The binder covers a patch of strands and loops on a DUF469 domain-containing protein from Pseudomonadota, and reaches a helix at one edge. This surface mixes small side chains with aromatic and charged ones. The binder is an antibody Fv, the paired variable domains of a heavy and a light chain.

Target sequence: MAKNRSRRLRKKMHIDEFQELGFSVAWRFPEGTSEEQVDKTVDDFINDVIEPNKLAFDGSGYLAWEGLICMQEIGKCTEEHQAIVRKWLEEHKLEEVRTSELFDVWWD

Starting design: VH: QVQLVQSGAEVKKPGASVKVSCKASGYRLFRYSIHWVRQAPGQGLEWMGYINPELEIIKYNEKFKGKATMTSDTSASTAYMELSSLRSDDTAVYYCARNKSHVHPLDYWGQGTTVTVSS VL: DIVMTQSPSTLSASVGDRVTITCKASQSVRSVLAWYQQKPGKAPKLLISDASTLQSGVPSRFSGSGSGTEFTLTISSLQPDDFATYFCQQYLVEPYTFGQGTKLEIK

Computed backbone of the complex, before any changes:
């Protein structure tokens, strides 16, 4: 499971609540997906989507996954980030893909 | 300090409906899923489904689709479950319980709501 | 649905006894299993998560073990407060399912 390195810096610096927007994501692997396939898909997600877009991801799951997506640096996720994430997950045959509305991650 | 407080016991006639509430305190309801679990008299526990307010996900155990309707009002920190077309075999204690995510079990439970359907 | 089968259904024991309750899954649930304690008229209380992780505030005489399809809950030295019904629950695959329960009674 990946962790958001930038969260530690934000807490230490006491950043004001309206400077950070992120969103949550959920998906499901098809029944019968092995642990190895789950790990590979999540690694690919991080390498193909999260890192190239300067995002951070903090998620967990067995077959059903949830996670928080925010910027690596102080900033605001955008609707384009939501779209890129949803598109990648759907293209990789993941089921029941959902993204939340953007919200202020500092207070959540 | 985390607490789930459910609405009081209900006695209903067959064919009626009932809506059970589950008020959360000590944490933000928005960030956790609320599960509903039933226990018929003298019997075990049966998972009914859950609602995730943040992601707007509702999942039902197939056995209870059409019987149960789950909703939430995050501004009131309250989750609800409505049971329709009540029958005598719907008589049970209904619990709400929470988890953070699919990798966590149900860590806090409401006190339960007894629903009695008398013919 | 994954069927969780507990044994025994009822167990009589005395204060100070070591007791073991078994839970068997109809297919592997890896280690994604919880144990709950329920006293009459009360909600279940979480004791153990992930097959063996003791919940905060639960006495150290409780322990869990197992993986795959077979799991055990052990109480090393039974206390009066431990007479209750115990349930296992898998939370790997929906619908989540509970064992039928093991009632632990005073001998």
């Amino acid at each position: 499971m990946a962790k958001n390195r930038s969260r530690r810096l934000r807490k230490k610096m006491h950043i004001d609540e309206f400077q950070e927007l992120g969103f949550s994501v959920a998906w499901r692997f098809p029944e019968g997906t092995s642990e190895e396939q789950v790990d590979k898909t999540v690694d690919d997600f991080i390498n193909d989507v999260i890192e190239p877009n300067k995002l951070a991801f903090d998620g967990s799951g067995y077959l059903a996954w949830e996670g928080l997506i925010c910027m690596q640096e102080i900033g605001k996720c955008t609707e384009e980030h939501q779209a890129i994430v949803r598109k990648w997950l759907e293209e990789h045959k993941l089921e029941e893909v959902r993204t939340s509305e953007l919200f202020d991650v500092w207070w959540d | 300090q985390v607490q789930l407080v459910q609405s009081g016991a209900e006695v209903k006639k067959p064919g009626a409906s009932v809506k059970v509430s589950c008020k959360a305190s000590g944490y933000r309801l928005f960030r956790y899923s609320i599960h509903w679990v039933r226990q018929a008299p003298g019997q075990g526990l049966e998972w009914m489904g859950y609602i995730n307010p943040e992601l707007e996900i509702i999942k039902y155990n197939e056995k209870f689709k059409g019987k149960a309707t789950m909703t939430s009002d995050t501004s009131a920190s309250t989750a609800y479950m409505e049971l329709s077309s009540l029958r005598s075999d719907d008589t049970a204690v209904y619990y709400c319980a929470r988890n953070k995510s699919h990798v966590h079990p149900l860590d806090y439970w409401g006190q339960g709501t007894t629903v009695t359907v008398s013919s | 649905d994954i069927v969780m089968t507990q044994s025994p259904s009822t167990l009589s024991a005395s204060v100070g006894d070591r007791v073991t309750i078994t839970c068997k899954a109809s297919q592997s649930v890896r280690s994604v299993l919880a144990w709950y304690q329920q006293k009459p008229g009360k909600a279940p209380k979480l004791l153990i998560s992930d097959a063996s992780t003791l919940q905060s505030g639960v006495p150290s005489r409780f322990s869990g073990s197992g993986s795959g399809t077979e799991f055990t809950l052990t109480i090393s030295s039974l206390q009066p407060d431990d007479f209750a019904t115990y349930f296992c629950q898998q939370y790997l695959v929906e619908p989540y399912t509970f064992g039928q329960g093991t009632k632990l009674e005073i001998k």

All structures and binding changes here are a model's predictions rather than observations. Residues are numbered sequentially along each chain, not by an antibody convention. Each candidate is made from the incumbent, the best design so far, and compared with it.

## Candidate 1: heavy V103T

Heavy V103T scores about level with the starting design, which remains the incumbent. In CDR-H3, heavy Val103 rests against target Ser60, Gly61 and Tyr62. Threonine has nearly the same shape, keeps those contacts and adds a hydrogen bond to target Ser60. The new bond may only repay the cost of taking a hydroxyl group out of water.

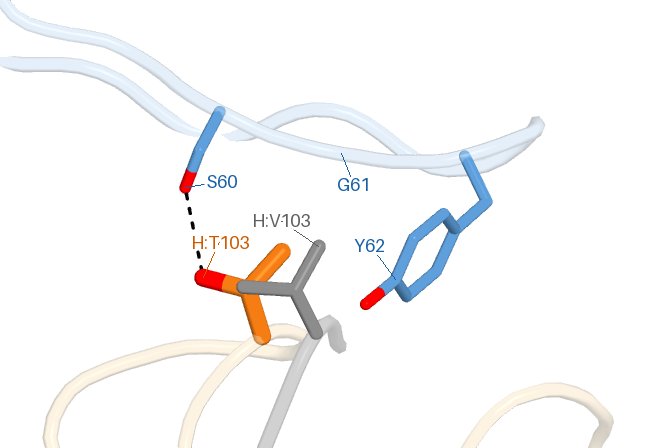
Heavy V103T, with the old side chain in gray, the new one in orange and target Ser60, Gly61 and Tyr62 in blue. These views use one predicted model apiece and draw its polar contacts as dashes; only those that persist from model to model count as bonds in the text.

## Candidate 2: heavy E54F

Heavy E54F is expected to reduce affinity sharply. The original glutamate, in CDR-H2, hydrogen-bonds to target Ser24 and lies against both that residue and target Phe103. With phenylalanine, the model cannot place the binder reliably, so there are no new contacts to interpret. A large, rigid ring may simply not fit here.

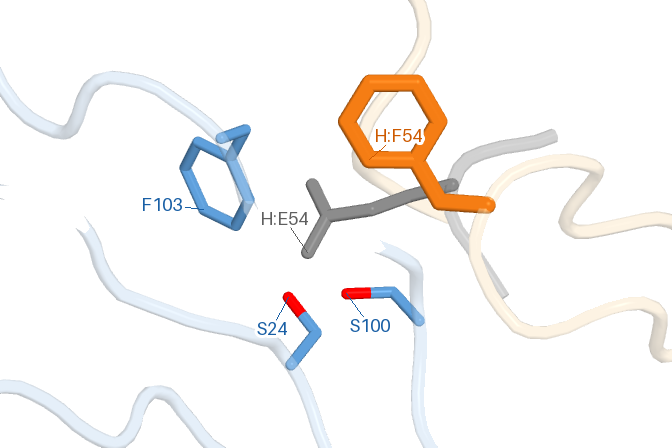
Heavy E54F beside target Ser24, Ser100 and Phe103.

## Candidate 3: heavy R31K

With heavy R31K, the design scores below the incumbent. This CDR-H1 arginine only grazes target Asp108, and lysine makes no lasting contact at all. Both are positively charged, so arginine's longer reach may matter, though such a faint contact is thin evidence.

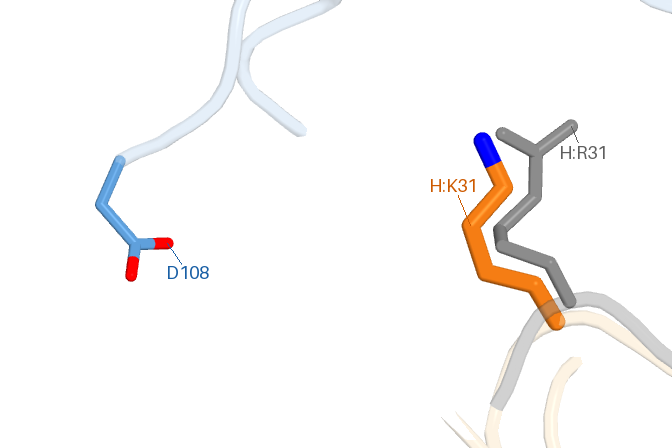
Heavy R31K near target Asp108.

## Candidate 4: heavy E54G

Heavy E54G is expected to enhance affinity, and this candidate becomes the incumbent. Glycine gives up the glutamate's contacts with target Ser24 and Phe103 and merely brushes target Ser100 and Glu101. Over in CDR-H3, heavy Ser101 gains a hydrogen bond to target Ser60. Removing the side chain may relieve crowding or avoid burying a charge. A residue can make contacts and still cost more than it contributes.

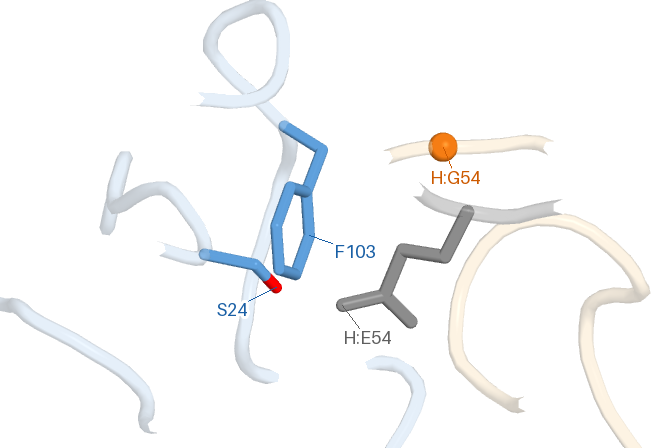
Heavy E54G with target Ser24 and Phe103.

## Candidate 5: heavy S101K + V103S

Heavy S101K + V103S leaves the score essentially unchanged and is not kept. Lysine loses heavy Ser101's hydrogen bond to target Ser60. The new heavy Ser103 stays against that target serine and bonds to the backbone of target Gly61, but lacks valine's contact with target Tyr62. Heavy His102 gains contacts with target Ala64's backbone and Trp65, while heavy Arg28 loses its bond to target Asp104's backbone. These gains and losses may cancel.

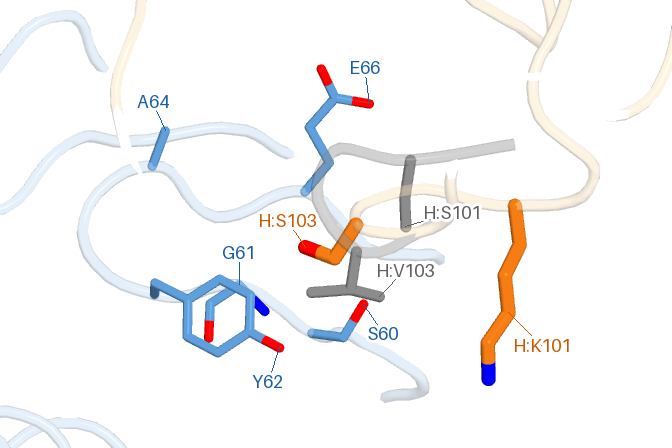
Heavy S101K + V103S among target Ser60, Gly61, Tyr62, Ala64 and Glu66.

## Candidate 6: heavy L55F

By the score, heavy L55F is far inferior. The CDR-H2 leucine nestles among target Ser24, Val25, Ala26, Arg98 and Thr99. Phenylalanine touches all of these, reaches target Glu66 and adds a backbone hydrogen bond to target Arg98. Elsewhere, however, heavy Arg28 and Ser101 lose their bonds to target Asp104 and Ser60, respectively. Perhaps the ring fits only by shifting the rest of the binder.

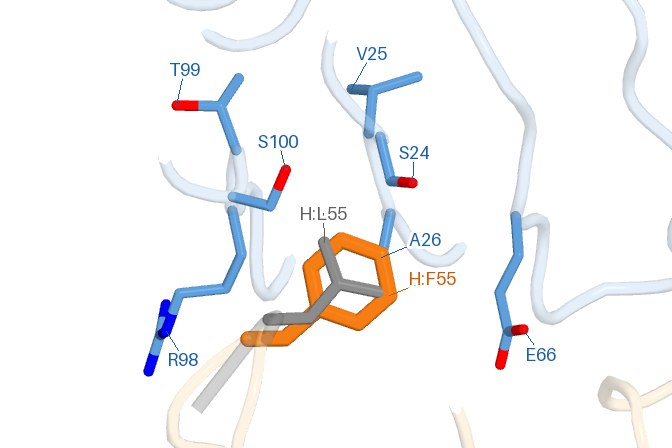
Heavy L55F amid target Ser24, Val25, Ala26, Glu66, Arg98, Thr99 and Ser100.

## Candidate 7: heavy G54H + light R30I

Heavy G54H + light R30I scores below the incumbent. Histidine restores a hydrogen bond to target Ser24, while heavy Ser101 loses its bond to target Ser60. In CDR-L1, light Arg30 forms a salt bridge with target Glu35 and leans on target Tyr62, whereas isoleucine only skims the tyrosine. Either the lost charge pair or renewed bulk at heavy position 54 could be responsible.

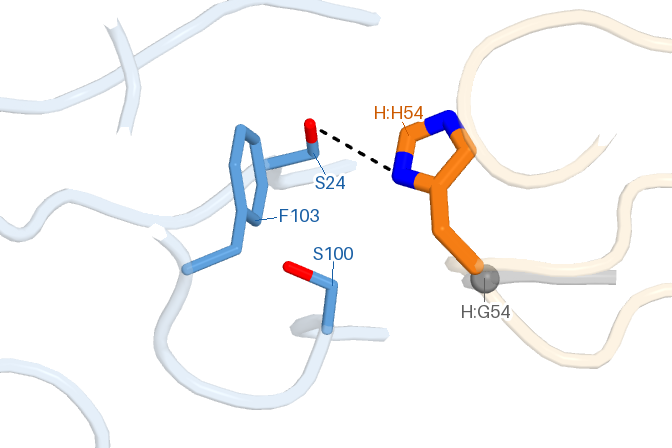
Heavy G54H next to target Ser24, Ser100 and Phe103.

## Candidate 8: heavy L55Q

Heavy L55Q is expected to reduce affinity greatly. Leucine's close fit against target Ser24, Val25, Ala26, Arg98 and Thr99 gives way to a complex with no dependable arrangement. Glutamine is similar in size but polar. Taken with the phenylalanine result, this suggests that the site needs both the shape and the nonpolar character of leucine.

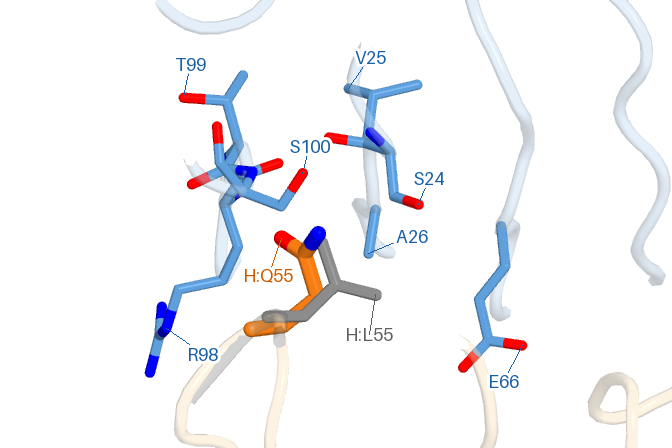
Heavy L55Q laid onto the earlier design's pose, with target Ser24 to Ala26, Glu66 and Arg98 to Ser100.

## Candidate 9: heavy S33N + V103L

Heavy S33N + V103L scores above the incumbent, and both replacements are carried forward alongside heavy Gly54. In CDR-H1, asparagine touches target Glu66 only lightly, as serine does. Leucine keeps only target Gly61 of valine's partners. Around them, heavy His102 gains a backbone hydrogen bond to target Ser60 and contact with target Trp65, and heavy Lys59 settles against target Arg28. Heavy Ser101 loses its bond to target Ser60, and light Val32 leaves target Tyr62. The benefit may come from a reseated CDR-H3, but neither replacement can be credited alone.

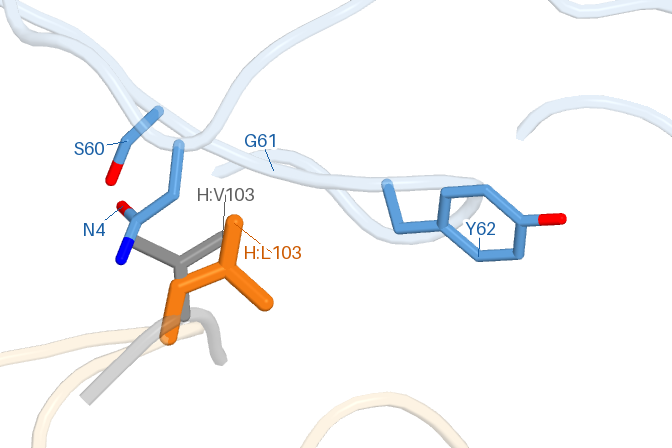
Heavy V103L near target Asn4, Ser60, Gly61 and Tyr62.

## Candidate 10: heavy R28Y + R31L

Heavy R28Y + R31L scores far below the new incumbent. Tyrosine trades heavy Arg28's bond to the backbone of target Asp104 for contact with target Trp107, and leucine preserves heavy Arg31's contact with target Phe103. Heavy Lys100 gains a salt bridge to target Asp58, but target Arg28 loses its salt bridge with light Glu94 and its packing with heavy Lys59. Removing two positive charges from CDR-H1, beside the target's acidic tail, is a plausible cause.

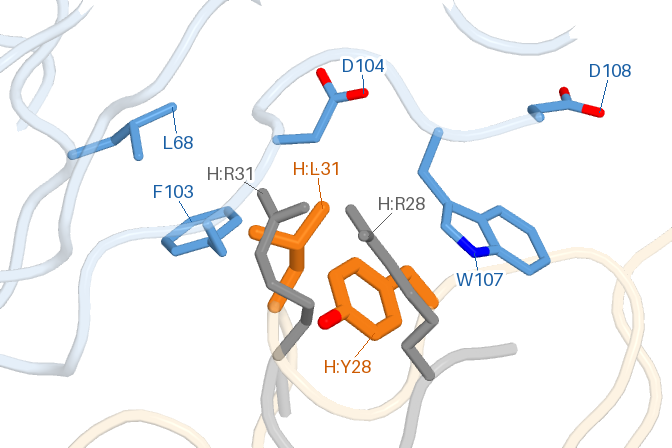
Heavy R28Y + R31L with target Leu68, Phe103, Asp104, Trp107 and Asp108.

## Candidate 11: heavy L55F + light D50I

The pairing heavy L55F + light D50I is markedly inferior by the score. In the incumbent, heavy Leu55 is surrounded by target residues, while light Asp50 in CDR-L2 has no consistent partner. The candidate yields no trustworthy binding geometry. Phenylalanine alone is very costly in candidate 6 and could suffice here, so the effect of the light replacement stays unknown.

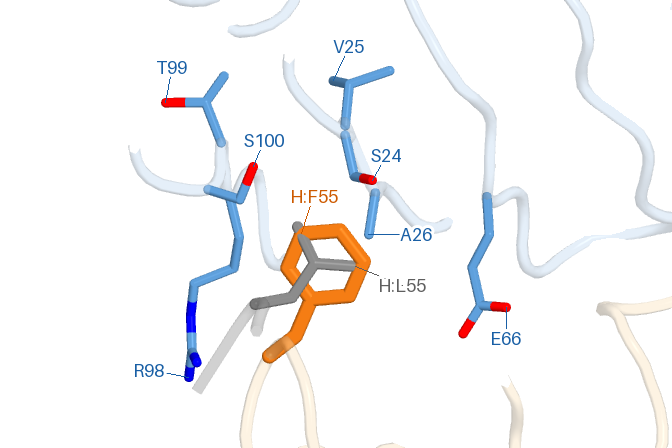
Heavy L55F with target Ser24 to Ala26, Glu66 and Arg98 to Ser100.

## Candidate 12: heavy H102P + L103P

Heavy H102P + L103P is expected to reduce affinity steeply. Heavy Pro102 keeps histidine's backbone bond to target Ser60 and contact with target Glu66, but not its contacts with target Ala64 and Trp65. Heavy Pro103 touches target Ser60 as well as Gly61. Farther off, heavy Ile57 and Lys59 stop packing against target Arg98 and Arg28, respectively. Proline restricts the backbone, and two in succession may force an awkward shape on CDR-H3.

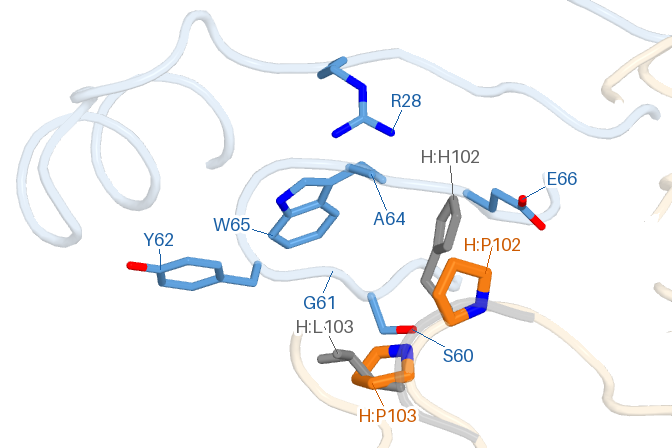
Heavy H102P + L103P facing target Arg28, Ser60 to Tyr62 and Ala64 to Glu66.

## Candidate 13: light R30N + E94Y

With light R30N + E94Y, the design scores far below the incumbent. Light Arg30 pairs with target Glu35 and touches target Tyr62, while light Glu94 in CDR-L3 pairs with target Arg28. Once both are neutral, the model finds no convincing placement for the binder. These salt bridges may help orient the light chain, although their separate contributions are unresolved.

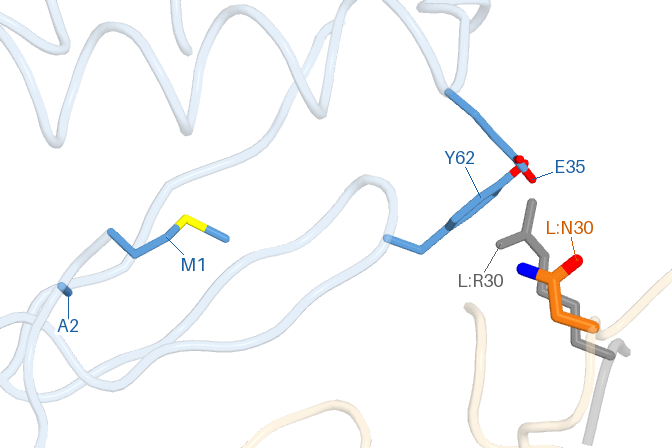
Light R30N near target Met1, Ala2, Glu35 and Tyr62.

## Candidate 14: heavy L103I + light R30K

Heavy L103I + light R30K is inferior by the score. Isoleucine extends leucine's contact with target Gly61 to Ser60 and Tyr62. Lysine retains the salt bridge to target Glu35 but loses arginine's contact with target Tyr62. Heavy Phe30 and light Val32 gain contacts, yet heavy Leu55 withdraws from target Glu66 and Ser100, and heavy His102 loses its backbone bond to target Ser60. Even conservative replacements appear able to disturb other loops.

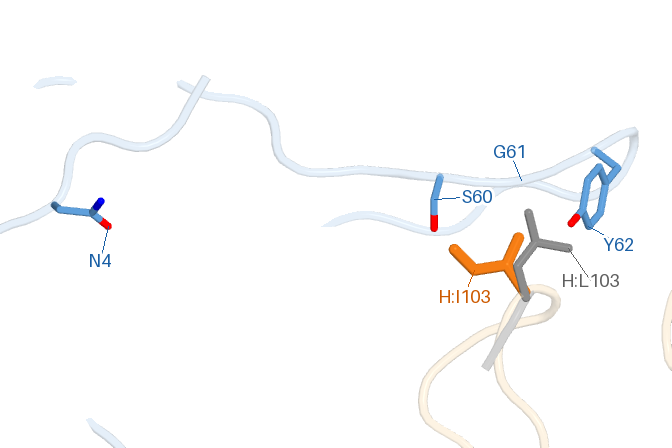
Heavy L103I beside target Asn4, Ser60, Gly61 and Tyr62.

## Candidate 15: heavy N52R + S101G

Together, heavy N52R + S101G are expected to reduce affinity by a wide margin. Heavy Asn52 in CDR-H2 hydrogen-bonds to target Glu66; arginine makes this a salt bridge and also bonds to target Ser24. Glycine drops heavy Ser101's faint contact with target Ser60. Heavy Arg31 gains a bond to target Asp108's backbone, but heavy Arg28 loses its bond to target Asp104, and heavy Leu55 leaves target Ala26. Crowding by arginine or a looser CDR-H3 could outweigh the new bonds.

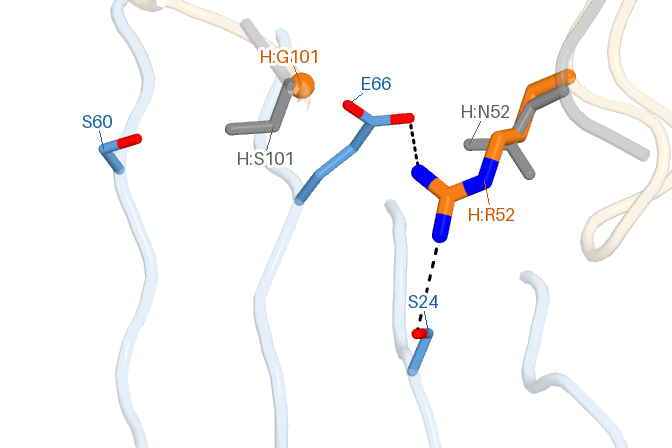
Heavy N52R + S101G with target Ser24, Ser60 and Glu66.

## Candidate 16: light D50N + L92Y

Light D50N + L92Y scores below the incumbent. Neither residue at light position 50 holds a target contact. In CDR-L3, tyrosine keeps leucine's contact with target Tyr62 and adds a hydrogen bond to target Glu35, while light Arg30 loses its hold on target Tyr62. Heavy Arg31 and Leu103 gain contacts, but heavy Arg28 loses its bond to target Asp104 and heavy Lys59 its salt bridge to target Glu96. The larger ring may compete with light Arg30 for space.

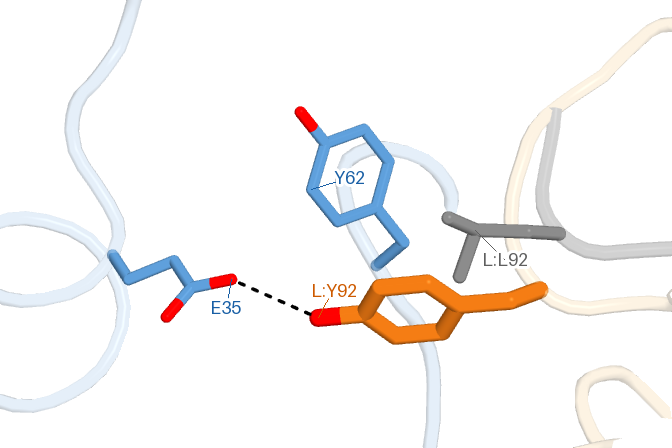
Light L92Y alongside target Glu35 and Tyr62.

## Candidate 17: heavy H102P + L103V

Heavy H102P + L103V is superior by the score and becomes the incumbent. Proline retains histidine's backbone bond to target Ser60 and its packing against target Ala64, Trp65 and Glu66. Valine, like leucine, touches target Gly61, and heavy Ser101 regains its bond to target Ser60. Candidate 12 differs only at heavy position 103, so valine is clearly preferred to proline beside heavy Pro102. One proline may steady a loop that two distort.

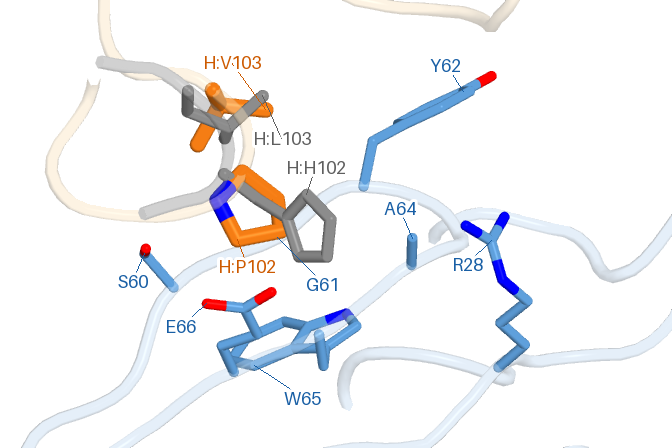
Heavy H102P + L103V facing target Arg28, Ser60 to Tyr62 and Ala64 to Glu66.

## Candidate 18: heavy R28N + V103D

Heavy R28N + V103D scores far below the incumbent. Heavy Arg28 engages the target's Asp104 backbone, Trp107 ring and Asp108 charge, whereas asparagine scarcely reaches the tryptophan. Aspartate touches more than valine does and hydrogen-bonds to target Ser60 and Gly61's backbone, but heavy Pro102 loses its bond to target Ser60 and contact with target Trp65. Light Val32 takes over from light Val93 against target Tyr62. The lost arginine, a partly buried negative charge, or both may account for the drop.

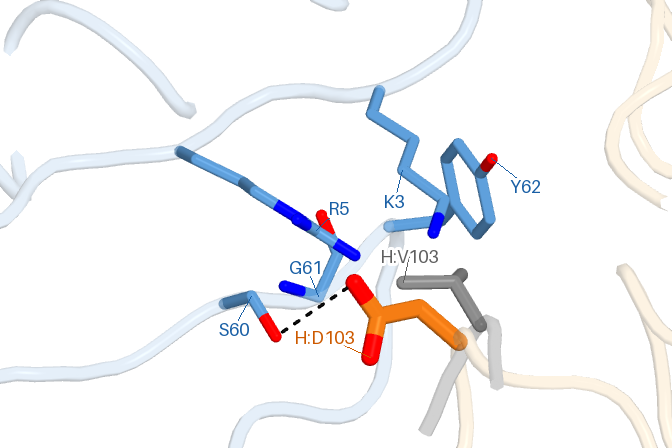
Heavy V103D near target Lys3, Arg5, Ser60, Gly61 and Tyr62.

## What the predictions favor

The best design overall is candidate 17, which scores far above the start and has a confidently predicted interface. It carries heavy S33N + E54G + H102P, with heavy position 103 back at valine and the light chain unchanged.

Final design: VH: QVQLVQSGAEVKKPGASVKVSCKASGYRLFRYNIHWVRQAPGQGLEWMGYINPGLEIIKYNEKFKGKATMTSDTSASTAYMELSSLRSDDTAVYYCARNKSPVHPLDYWGQGTTVTVSS VL: DIVMTQSPSTLSASVGDRVTITCKASQSVRSVLAWYQQKPGKAPKLLISDASTLQSGVPSRFSGSGSGTEFTLTISSLQPDDFATYFCQQYLVEPYTFGQGTKLEIK

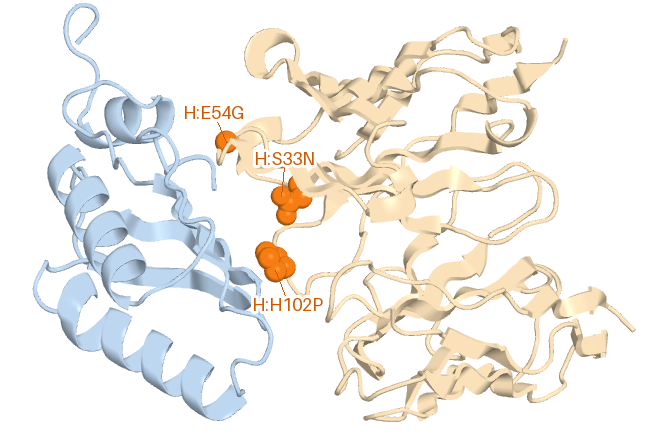
The final complex, with the target in pale blue, the binder in pale orange and side chains that differ from the start as orange spheres.

In CDR-H2, the predictions favor leucine at heavy position 55, seated among target residues 24 to 26 and 98 to 100, with glycine beside it at heavy position 54. Both preferences rest on single replacements. In CDR-H3, they favor heavy Pro102 against target Ala64, Trp65 and Glu66, followed by a compact, neutral residue such as valine over target Gly61. Small polar side chains supply hydrogen bonds nearby: heavy Asn33 and Asn52 to target Glu66, and heavy Ser101 to target Ser60.

Around this core, the modelled interface wants complementary charges, although most of that evidence comes from paired replacements. Heavy Arg28 and Arg31 meet target Asp108, heavy Lys59 meets target Glu96, light Arg30 meets target Glu35, and light Glu94 meets target Arg28. Nonpolar light Leu92 and Val93 cover target Tyr62.

The predictions argue against bulk at heavy position 54, an aromatic or polar residue at heavy position 55, consecutive prolines at heavy positions 102 and 103, and removal of the surrounding charge pairs. They also caution against pursuing an extra hydrogen bond at the expense of the fit elsewhere.